The starting design is a helical minibinder of 79 residues, and the modelling cannot say with confidence how it sits on its target, a Nudix hydrolase domain-containing protein from Bacillales. Every structure and every verdict on binding here comes from computation rather than experiment.

Target sequence: MISTYVNWGKARVKLSWQASEELPERDLITSVHGFCFDQHGQLLMVDLNDRGWDFPGGHIEADETPIQCFKREAYEEGYVSGACQLLGAIAVDHHDNPNFDPNGKYPIVGYQVFYRMTIEKIHPFEADYEASRRTFIDHHDVADYYPKWSELYQAVMDEALKVK

Starting design: NPGIDPRKMTREEVIDLAEEVLSGPPDPALQKRALVALYHLSKRVSPEEQEAIVNAIEGYHRGNSDPEDVAREGLEALR

Predicted complex (target, then binder):
Amino acid sequence: MISTYVNWGKARVKLSWQASEELPERDLITSVHGFCFDQHGQLLMVDLNDRGWDFPGGHIEADETPIQCFKREAYEEGYVSGACQLLGAIAVDHHDNPNFDPNGKYPIVGYQVFYRMTIEKIHPFEADYEASRRTFIDHHDVADYYPKWSELYQAVMDEALKVK
Amino acid sequence: NPGIDPRKMTREEVIDLAEEVLSGPPDPALQKRALVALYHLSKRVSPEEQEAIVNAIEGYHRGNSDPEDVAREGLEALR
Repeated sequence: MISTYVNWGKARVKLSWQASEELPERDLITSVHGFCFDQHGQLLMVDLNDRGWDFPGGHIEADETPIQCFKREAYEEGYVSGACQLLGAIAVDHHDNPNFDPNGKYPIVGYQVFYRMTIEKIHPFEADYEASRRTFIDHHDVADYYPKWSELYQAVMDEALKVK
Repeated sequence: NPGIDPRKMTREEVIDLAEEVLSGPPDPALQKRALVALYHLSKRVSPEEQEAIVNAIEGYHRGNSDPEDVAREGLEALR
């Protein structure tokens, strides 16, 4: 199991990757994310409102399941749709976070669920949502697009690459 | 209002925009402008300021915070 510490603003959290075929408890899932590959095996990257390159993801809305959320985010941010497979989750552990708010909306241990999408359809990109542009890259170049790329995210990517 | 291009805002303009996000009701368009403004300003500030802003934006993108958290942390880094 690969674990690392990150600082998200003032939040110091421990991230731990666990590959799994089963979802965490729904109440502990804070967000969904994933890696979308086109038919040439290229990875979708999205530029979220000119803030830099990322991969699709976001918060689950009250009336959707985790997989429905990821499909919606992939469409809204990347204008892609396709078959999704659960990879597992990153546990976001706040036990060592001095700024954790126990009355806030995030659990002390939450989960970021990760999917792989095998893209079946690339829709015309219209920038109607949060993404300003998209691109498809060789996944070996992902660290050039996502500067916080780490061994943790590489472990998630390695799991995504097994699906094919 | 149609204001300044957020990609070209000065430090002071970004501070004002982030304060506006925090002082009023949730406004998705204003939040979006502030996130864009903070990101582009981060490329033009000290390494410590850049790290703080980029880390805050990452937390939002990973679903661990919301745009108001990014605005607050950006202000604290820039002041």

Each round mutates the baseline, meaning the best design so far. Residues belong to the binder unless marked as the target's.

## Round 1: R62K

Variant R62K is predicted to be affinity-lowering. The mutation, in helix 3, keeps the positive charge but trades arginine's broad guanidinium group for a compact amine. Neither design settles into a reliable pose, so contacts cannot explain the decline. The starting design remains the baseline.

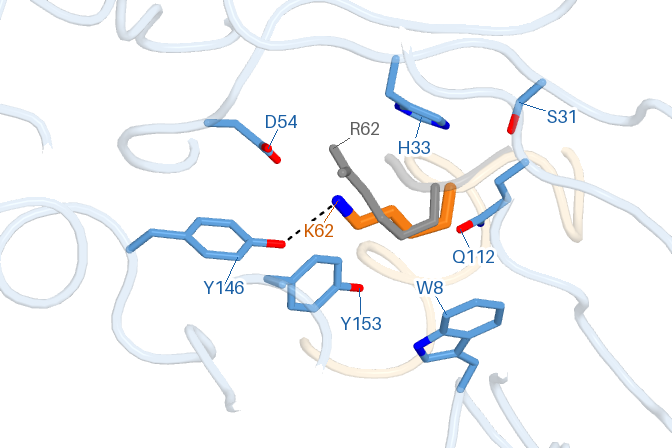
R62K near target W8, H33 and D54, with the old side chain in gray, the new one in orange and target residues in blue. In every panel, a dashed line is a polar contact in that particular model; the discussion ignores those that don't recur across predictions.

## Round 2: N55G

With N55G, predicted binding goes up. Removing this side chain from helix 3 gives the binder a defined pose, in which the backbone of G55 hydrogen-bonds to the backbone of target G9. Glycine usually costs a helix some stability, but here it may let the two main chains approach closely. N55G is carried forward.

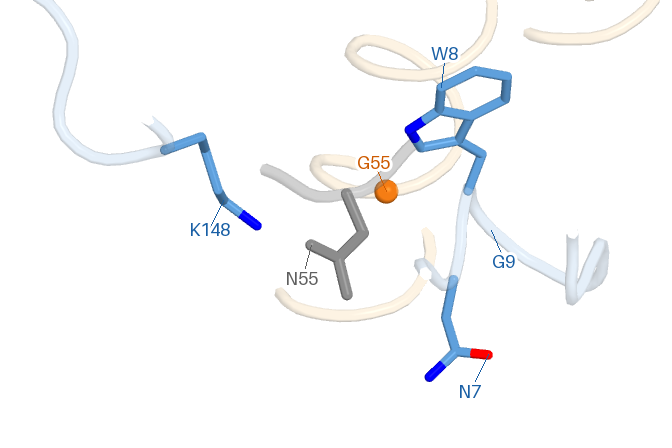
N55G beside target N7, W8 and G9.

## Round 3: L35Y, E58K, Y60M, G63A

Four mutations are made to the binder: L35Y, E58K, Y60M and G63A. The computed outcome for binding is a steep decline. In the baseline, L35 on helix 2 grazes target R51. On helix 3, E58 rests against target W8 and forms a salt bridge with target K148, while Y60 lies against target H59. The backbone of loop residue G63 hydrogen-bonds to target T30.

The variant has no dependable pose. Placing a lysine opposite target K148 is a plausible cause, but its effect cannot be separated from the others. None is kept.

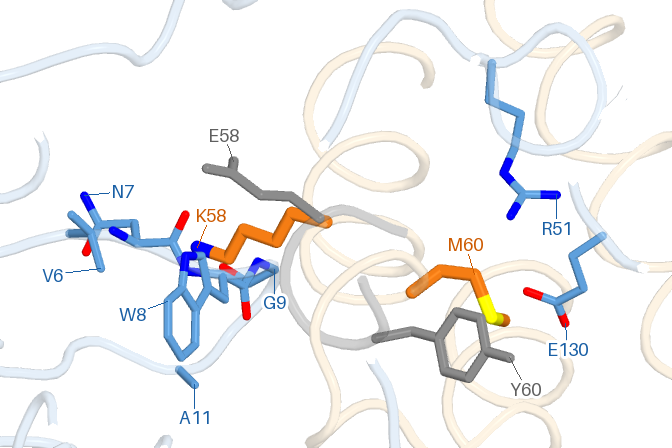
E58K and Y60M laid onto the baseline pose, with target W8, G9, R51 and E130.

## Round 4: L35Q, G55A, R62E, S65N

For L35Q, G55A, R62E and S65N together, modelled binding is far lower. Baseline R62 packs against target W8, pairs with the negative charge of target D54, and hydrogen-bonds through its backbone to target S31 and Q112. In the following loop, the S65 backbone bonds to target H59 and Y106.

The variant can no longer be placed reliably. Glutamate could repel target D54, and alanine could crowd the approach to target G9, though the mutations at 35 and 65 may also contribute. The baseline stands.

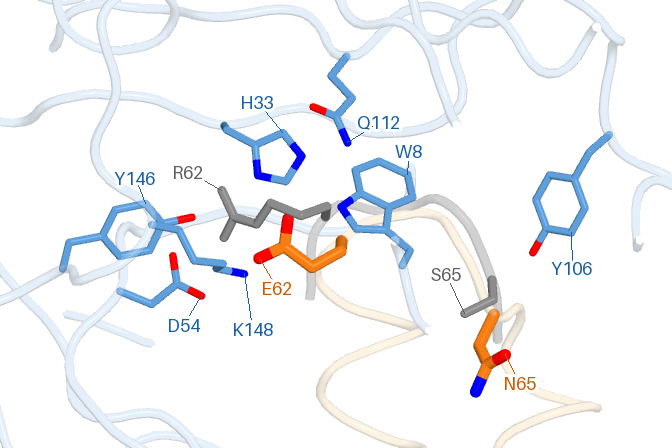
R62E and S65N with target W8, D54, Y106 and Q112.

## Round 5: R62K

R62K is assessed again, now with G55 present, and the variant is predicted to bind less strongly than the baseline. Arginine's contacts with target W8, S31, D54 and Q112 give way to an uncertain pose. Lysine could in principle keep the salt bridge, so charge alone seems insufficient. Arginine's flat shape and extra hydrogen-bond donors may matter too, and R62 stays.

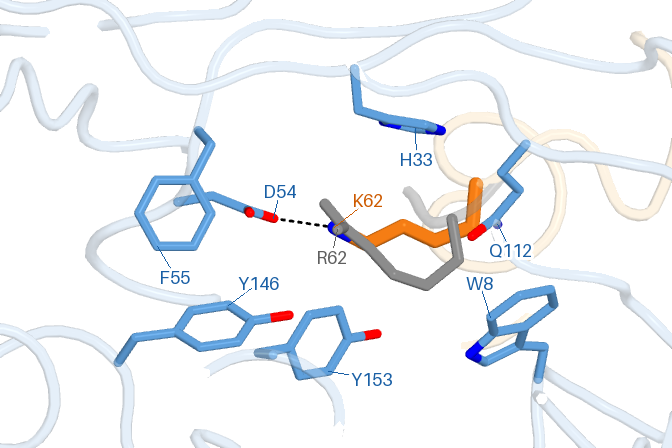
R62K among target W8, H33, D54 and Y146.

## Round 6: R62E

In the R62E variant, computed recognition of the target is far poorer than in the baseline. An acid now replaces the salt-bridge partner of target D54, and no clear pose emerges. This isolates one mutation from round 4 and shows that it is damaging by itself, without clearing the other three. It is discarded.

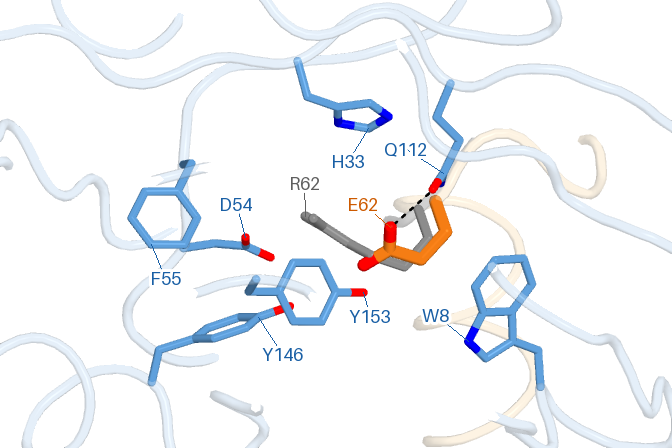
R62E with target W8, D54 and Q112.

## Round 7: E58Q, G63H, D66L, E76D

The variant combining E58Q, G63H, D66L and E76D is predicted to lower affinity. In the baseline, E58, loop residue D66 and helix 4 residue E76 form salt bridges with target K148, K105 and K10, respectively. D66 also hydrogen-bonds to target Y106.

The mutations neutralize two of those acids, shorten the third and add bulk at 63, leaving the pose unresolved. Poorer pairing with the target's lysines is a reasonable inference, although no single mutation can be blamed. The baseline is unchanged.

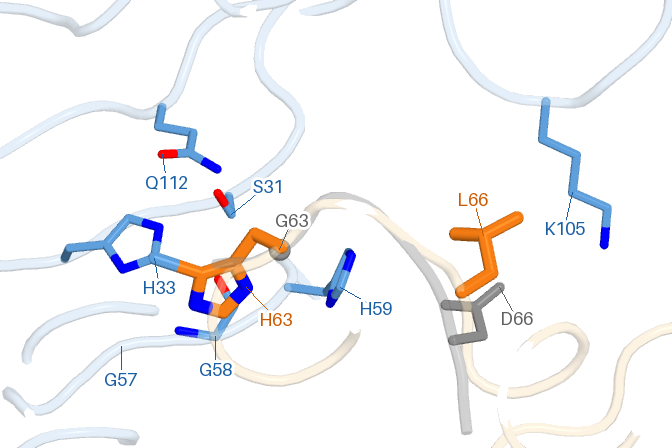
G63H and D66L near target S31, H59 and K105.

## Round 8: G63Y

With G63Y, expected binding goes down. G63 sits just past helix 3, with its backbone bonded to target T30, whereas the tyrosine variant finds no convincing placement. Glycine can adopt backbone angles that other residues resist, which is often useful where a helix ends. That may apply here, and would fit the declines in variants containing alanine or histidine at this position. G63 is retained.

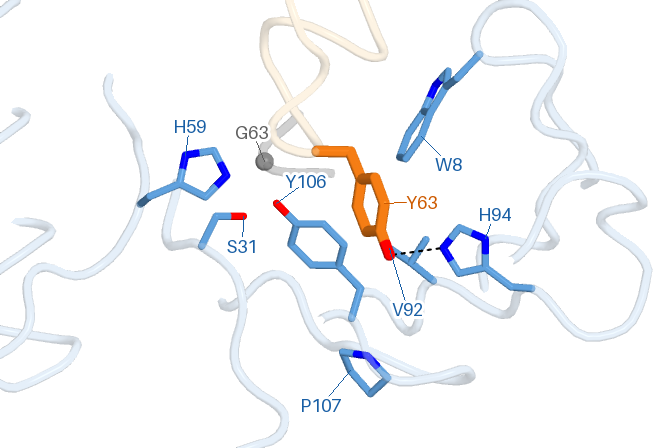
G63Y with target S31, H59, H94 and Y106.

## Round 9: N64F

One mutation is made to the binder: N64F. The predicted outcome for binding is a large improvement. Asparagine at this loop position touches target W8 and hydrogen-bonds to target H94. Phenylalanine gives up that bond and nestles among target W8, T30, V92, H94, P107 and G110. This largely nonpolar patch probably suits an aromatic ring better than a small amide.

Elsewhere, K32 gains a salt bridge with target E130, and L35 and V36 come against target D50. R62 loses its salt bridge with target D54 and its backbone bond to target Q112, and G63 loses its bond to target T30. A better design can therefore sacrifice polar contacts. N64F joins N55G in the baseline.

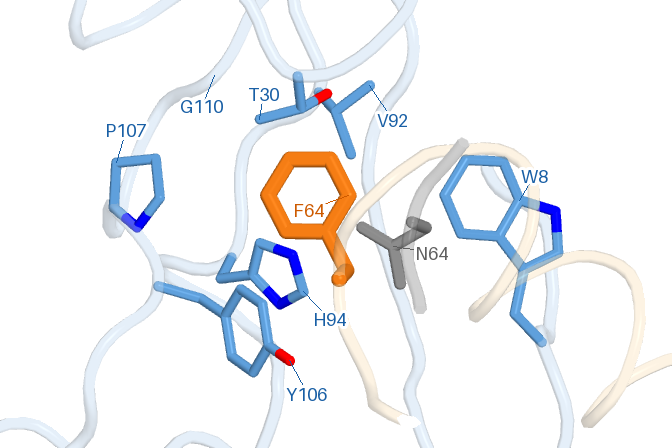
N64F among target W8, T30, V92, H94, P107 and G110.

## Round 10: V36N, H61W, R62T, D66W

For V36N, H61W, R62T and D66W, computed binding is much lower. In the baseline, V36 on helix 2 leans on target N49 and D50, and H61 on helix 3 hydrogen-bonds to target D50 and R51. The R62 side chain now bonds to target H33 and Y146, while D66 still pairs with target K105.

With all four replaced, the binder has no trustworthy pose. Lost polar partners and the bulk of two tryptophans could both contribute. The set is dropped.

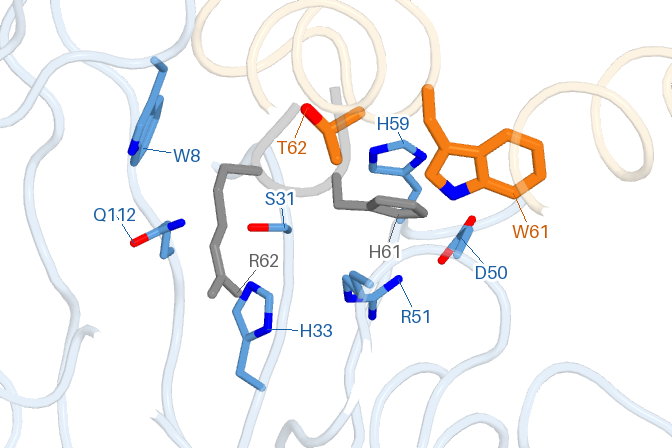
R62T and H61W laid onto the baseline pose, with target W8, H33, D50 and R51.

## Round 11: A52S, I57Q, R62W, D66E

When A52S, I57Q, R62W and D66E are assessed together, the variant is expected to bind far less strongly than the baseline. On helix 3, A52 only brushes target G9, and I57 only brushes target D50 and R51. R62 and D66 have more to lose: tryptophan removes the charge at 62, and glutamate lengthens the reach at 66. The variant's pose is uncertain, however, so these remain suspects only. Nothing is carried forward.

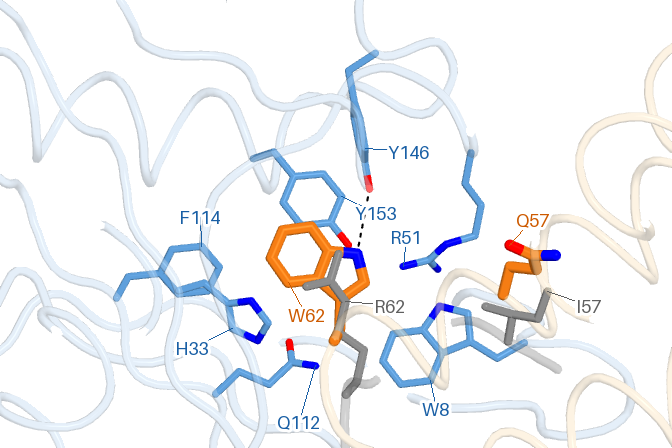
R62W and I57Q with target W8, H33, R51 and Y146.

## Round 12: R62N

In the R62N variant, predicted recognition is much poorer than in the baseline. The binder still docks, and asparagine packs against target W8 and Q112 and hydrogen-bonds to the latter. It lacks arginine's bonds to target H33 and Y146, probably because it is too short.

Helix 2 also changes its grip: L35 and V36 leave target D50, and Y39 leaves target G52. New contacts from R7 and H40 to target D50 evidently do not compensate, and R62 is kept.

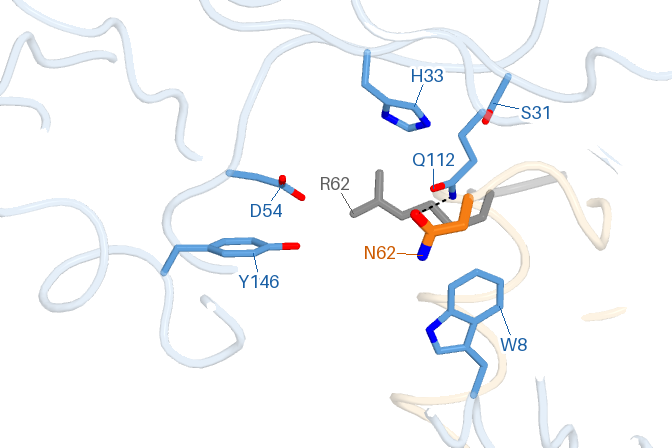
R62N with target W8, H33, Q112 and Y146.

## Round 13: Y39I, R62K, S65A, E76Y

The variant with Y39I, R62K, S65A and E76Y is computed to be strongly affinity-lowering. Y39 on helix 2 lies across target D50, R51 and G52, whereas isoleucine meets target N49 and R51 in a shifted pose. Lysine at 62 still bonds to target Y146 but loses target H33. Position 65 loses its backbone bond to target Y106, and position 76 its salt bridge with target K10.

L35, V36 and H40 also lose contacts with target N49 or D50, although I57 gains packing against target R51 and G63 regains its bond to target T30. The losses are too widespread to assign to one mutation, and the baseline holds.

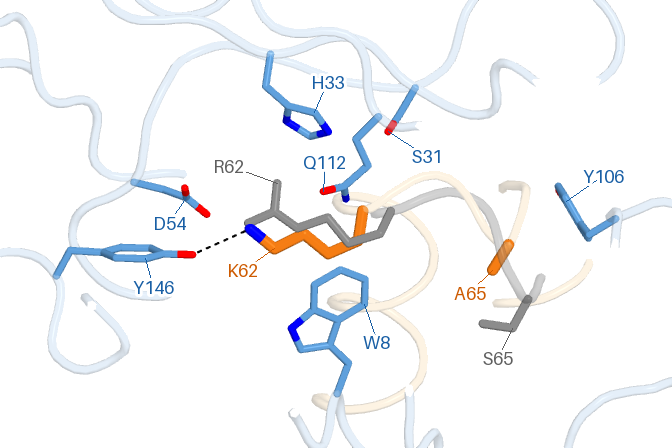
R62K and S65A with target H33, Y106, Q112 and Y146.

## Round 14: G55Q

With G55Q, modelled binding falls sharply. The baseline's backbone bond to target G9 is replaced by an ill-defined pose. Together with the original asparagine and the alanine-containing variant of round 4, this suggests that there is little room for a side chain here. G55 remains.

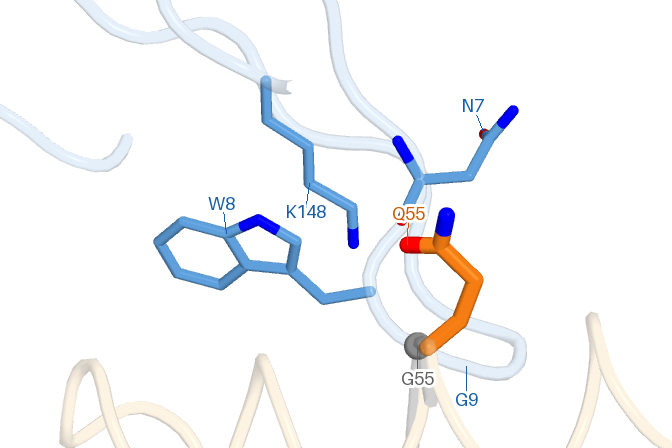
G55Q beside target N7, W8 and G9.

## Round 15: V36I, V54H, I57H, G59W

The binder receives V36I, V54H, I57H and G59W. The outcome for predicted binding is a large improvement. On helix 3, G59 scarcely reaches target W8, but tryptophan spreads across target W8, A11, H94, N97, N99 and F100. The other positions change little: I36 keeps valine's packing against target N49 and D50, H54 makes no lasting contact, and H57 skims target D50.

The broad indole ring is the likeliest source of the gain, though no variant isolates it. E58 also gains packing against target K148. On the other side, L35 leaves target D50, G55 and H61 lose their bonds to target G9 and D50 respectively, and R62 comes near the like charge of target K148. All four mutations enter the baseline.

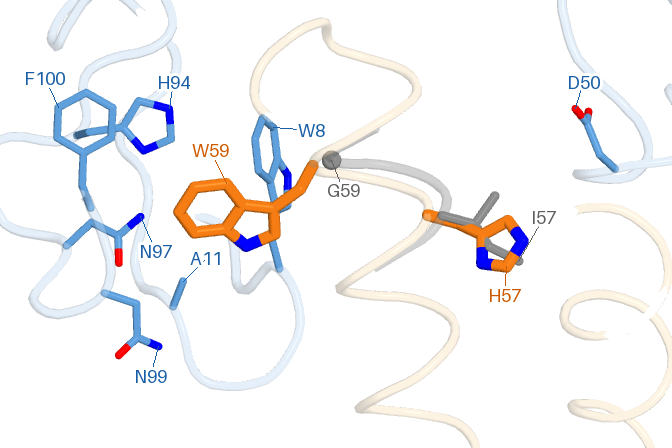
G59W and I57H with target W8, A11, D50, H94, N97, N99 and F100.

## Round 16: Y39E

For Y39E, expected binding is far lower. Glutamate forms a salt bridge with target R51 and a hydrogen bond with target N49, but gives up tyrosine's packing against target D50 and G52. The pose shifts, bringing H54 and H57 against target R51 and A56 against target W8. Meanwhile K32 loses its salt bridge with target E130, and I36 separates from target N49 and D50.

The ring may help seat helix 2 on this target loop in a way that a new charge pair cannot. Y39 stays.

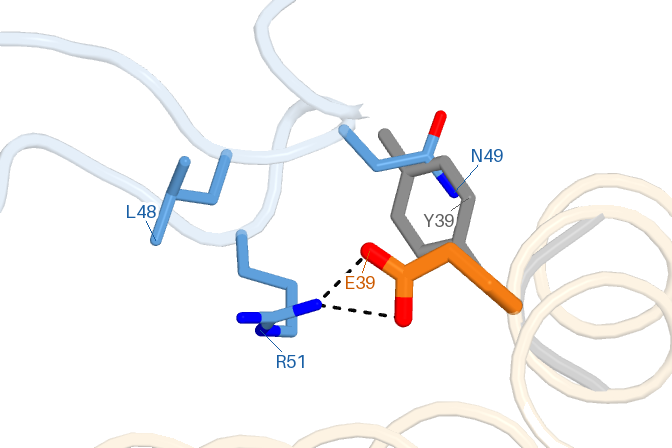
Y39E with target L48, N49 and R51, with the old binder laid onto the new pose.

## What the target wants

The best design is the round 15 variant, which carries V36I, V54H, N55G, I57H, G59W and N64F. It has a confidently modelled interface and is predicted to bind far better than the start.

Final design: NPGIDPRKMTREEVIDLAEEVLSGPPDPALQKRALIALYHLSKRVSPEEQEAIHGAHEWYHRGFSDPEDVAREGLEALR

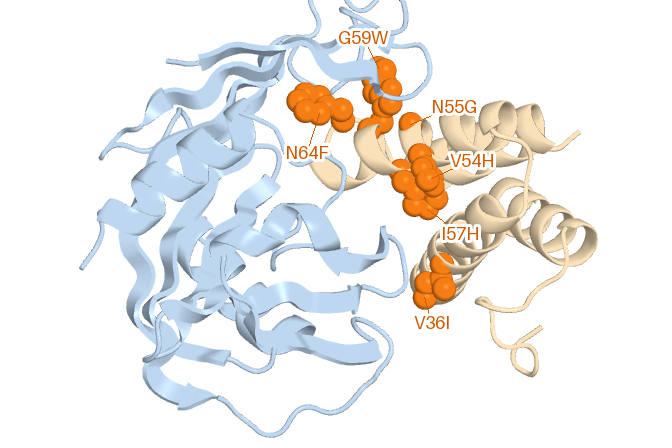
The final complex, with the target in pale blue, the binder in pale orange and side chains that differ from the start as orange spheres.

The predictions favor large aromatic side chains around target W8 and H94: phenylalanine at 64 and, on less direct evidence, tryptophan at 59. They favor glycine at 55, near target G9, and at 63, where helix 3 ends. At 62 they prefer arginine to every replacement tried, its long side chain packing against target W8 and Q112 and reaching target Y146.

Along the target loop around D50, the favored arrangement has tyrosine at 39 and a branched nonpolar residue at 36, with hydrogen bonds from H40 and H61. Complementary charges complete it, although none is tested alone: K32 faces target D50 and E130, E58 faces target K148, and D66 faces target K105.

The predictions argue against adding side chains at 55 or 63, shortening residue 62 or reversing its charge, and trading the aromatic packing at 39 for a salt bridge.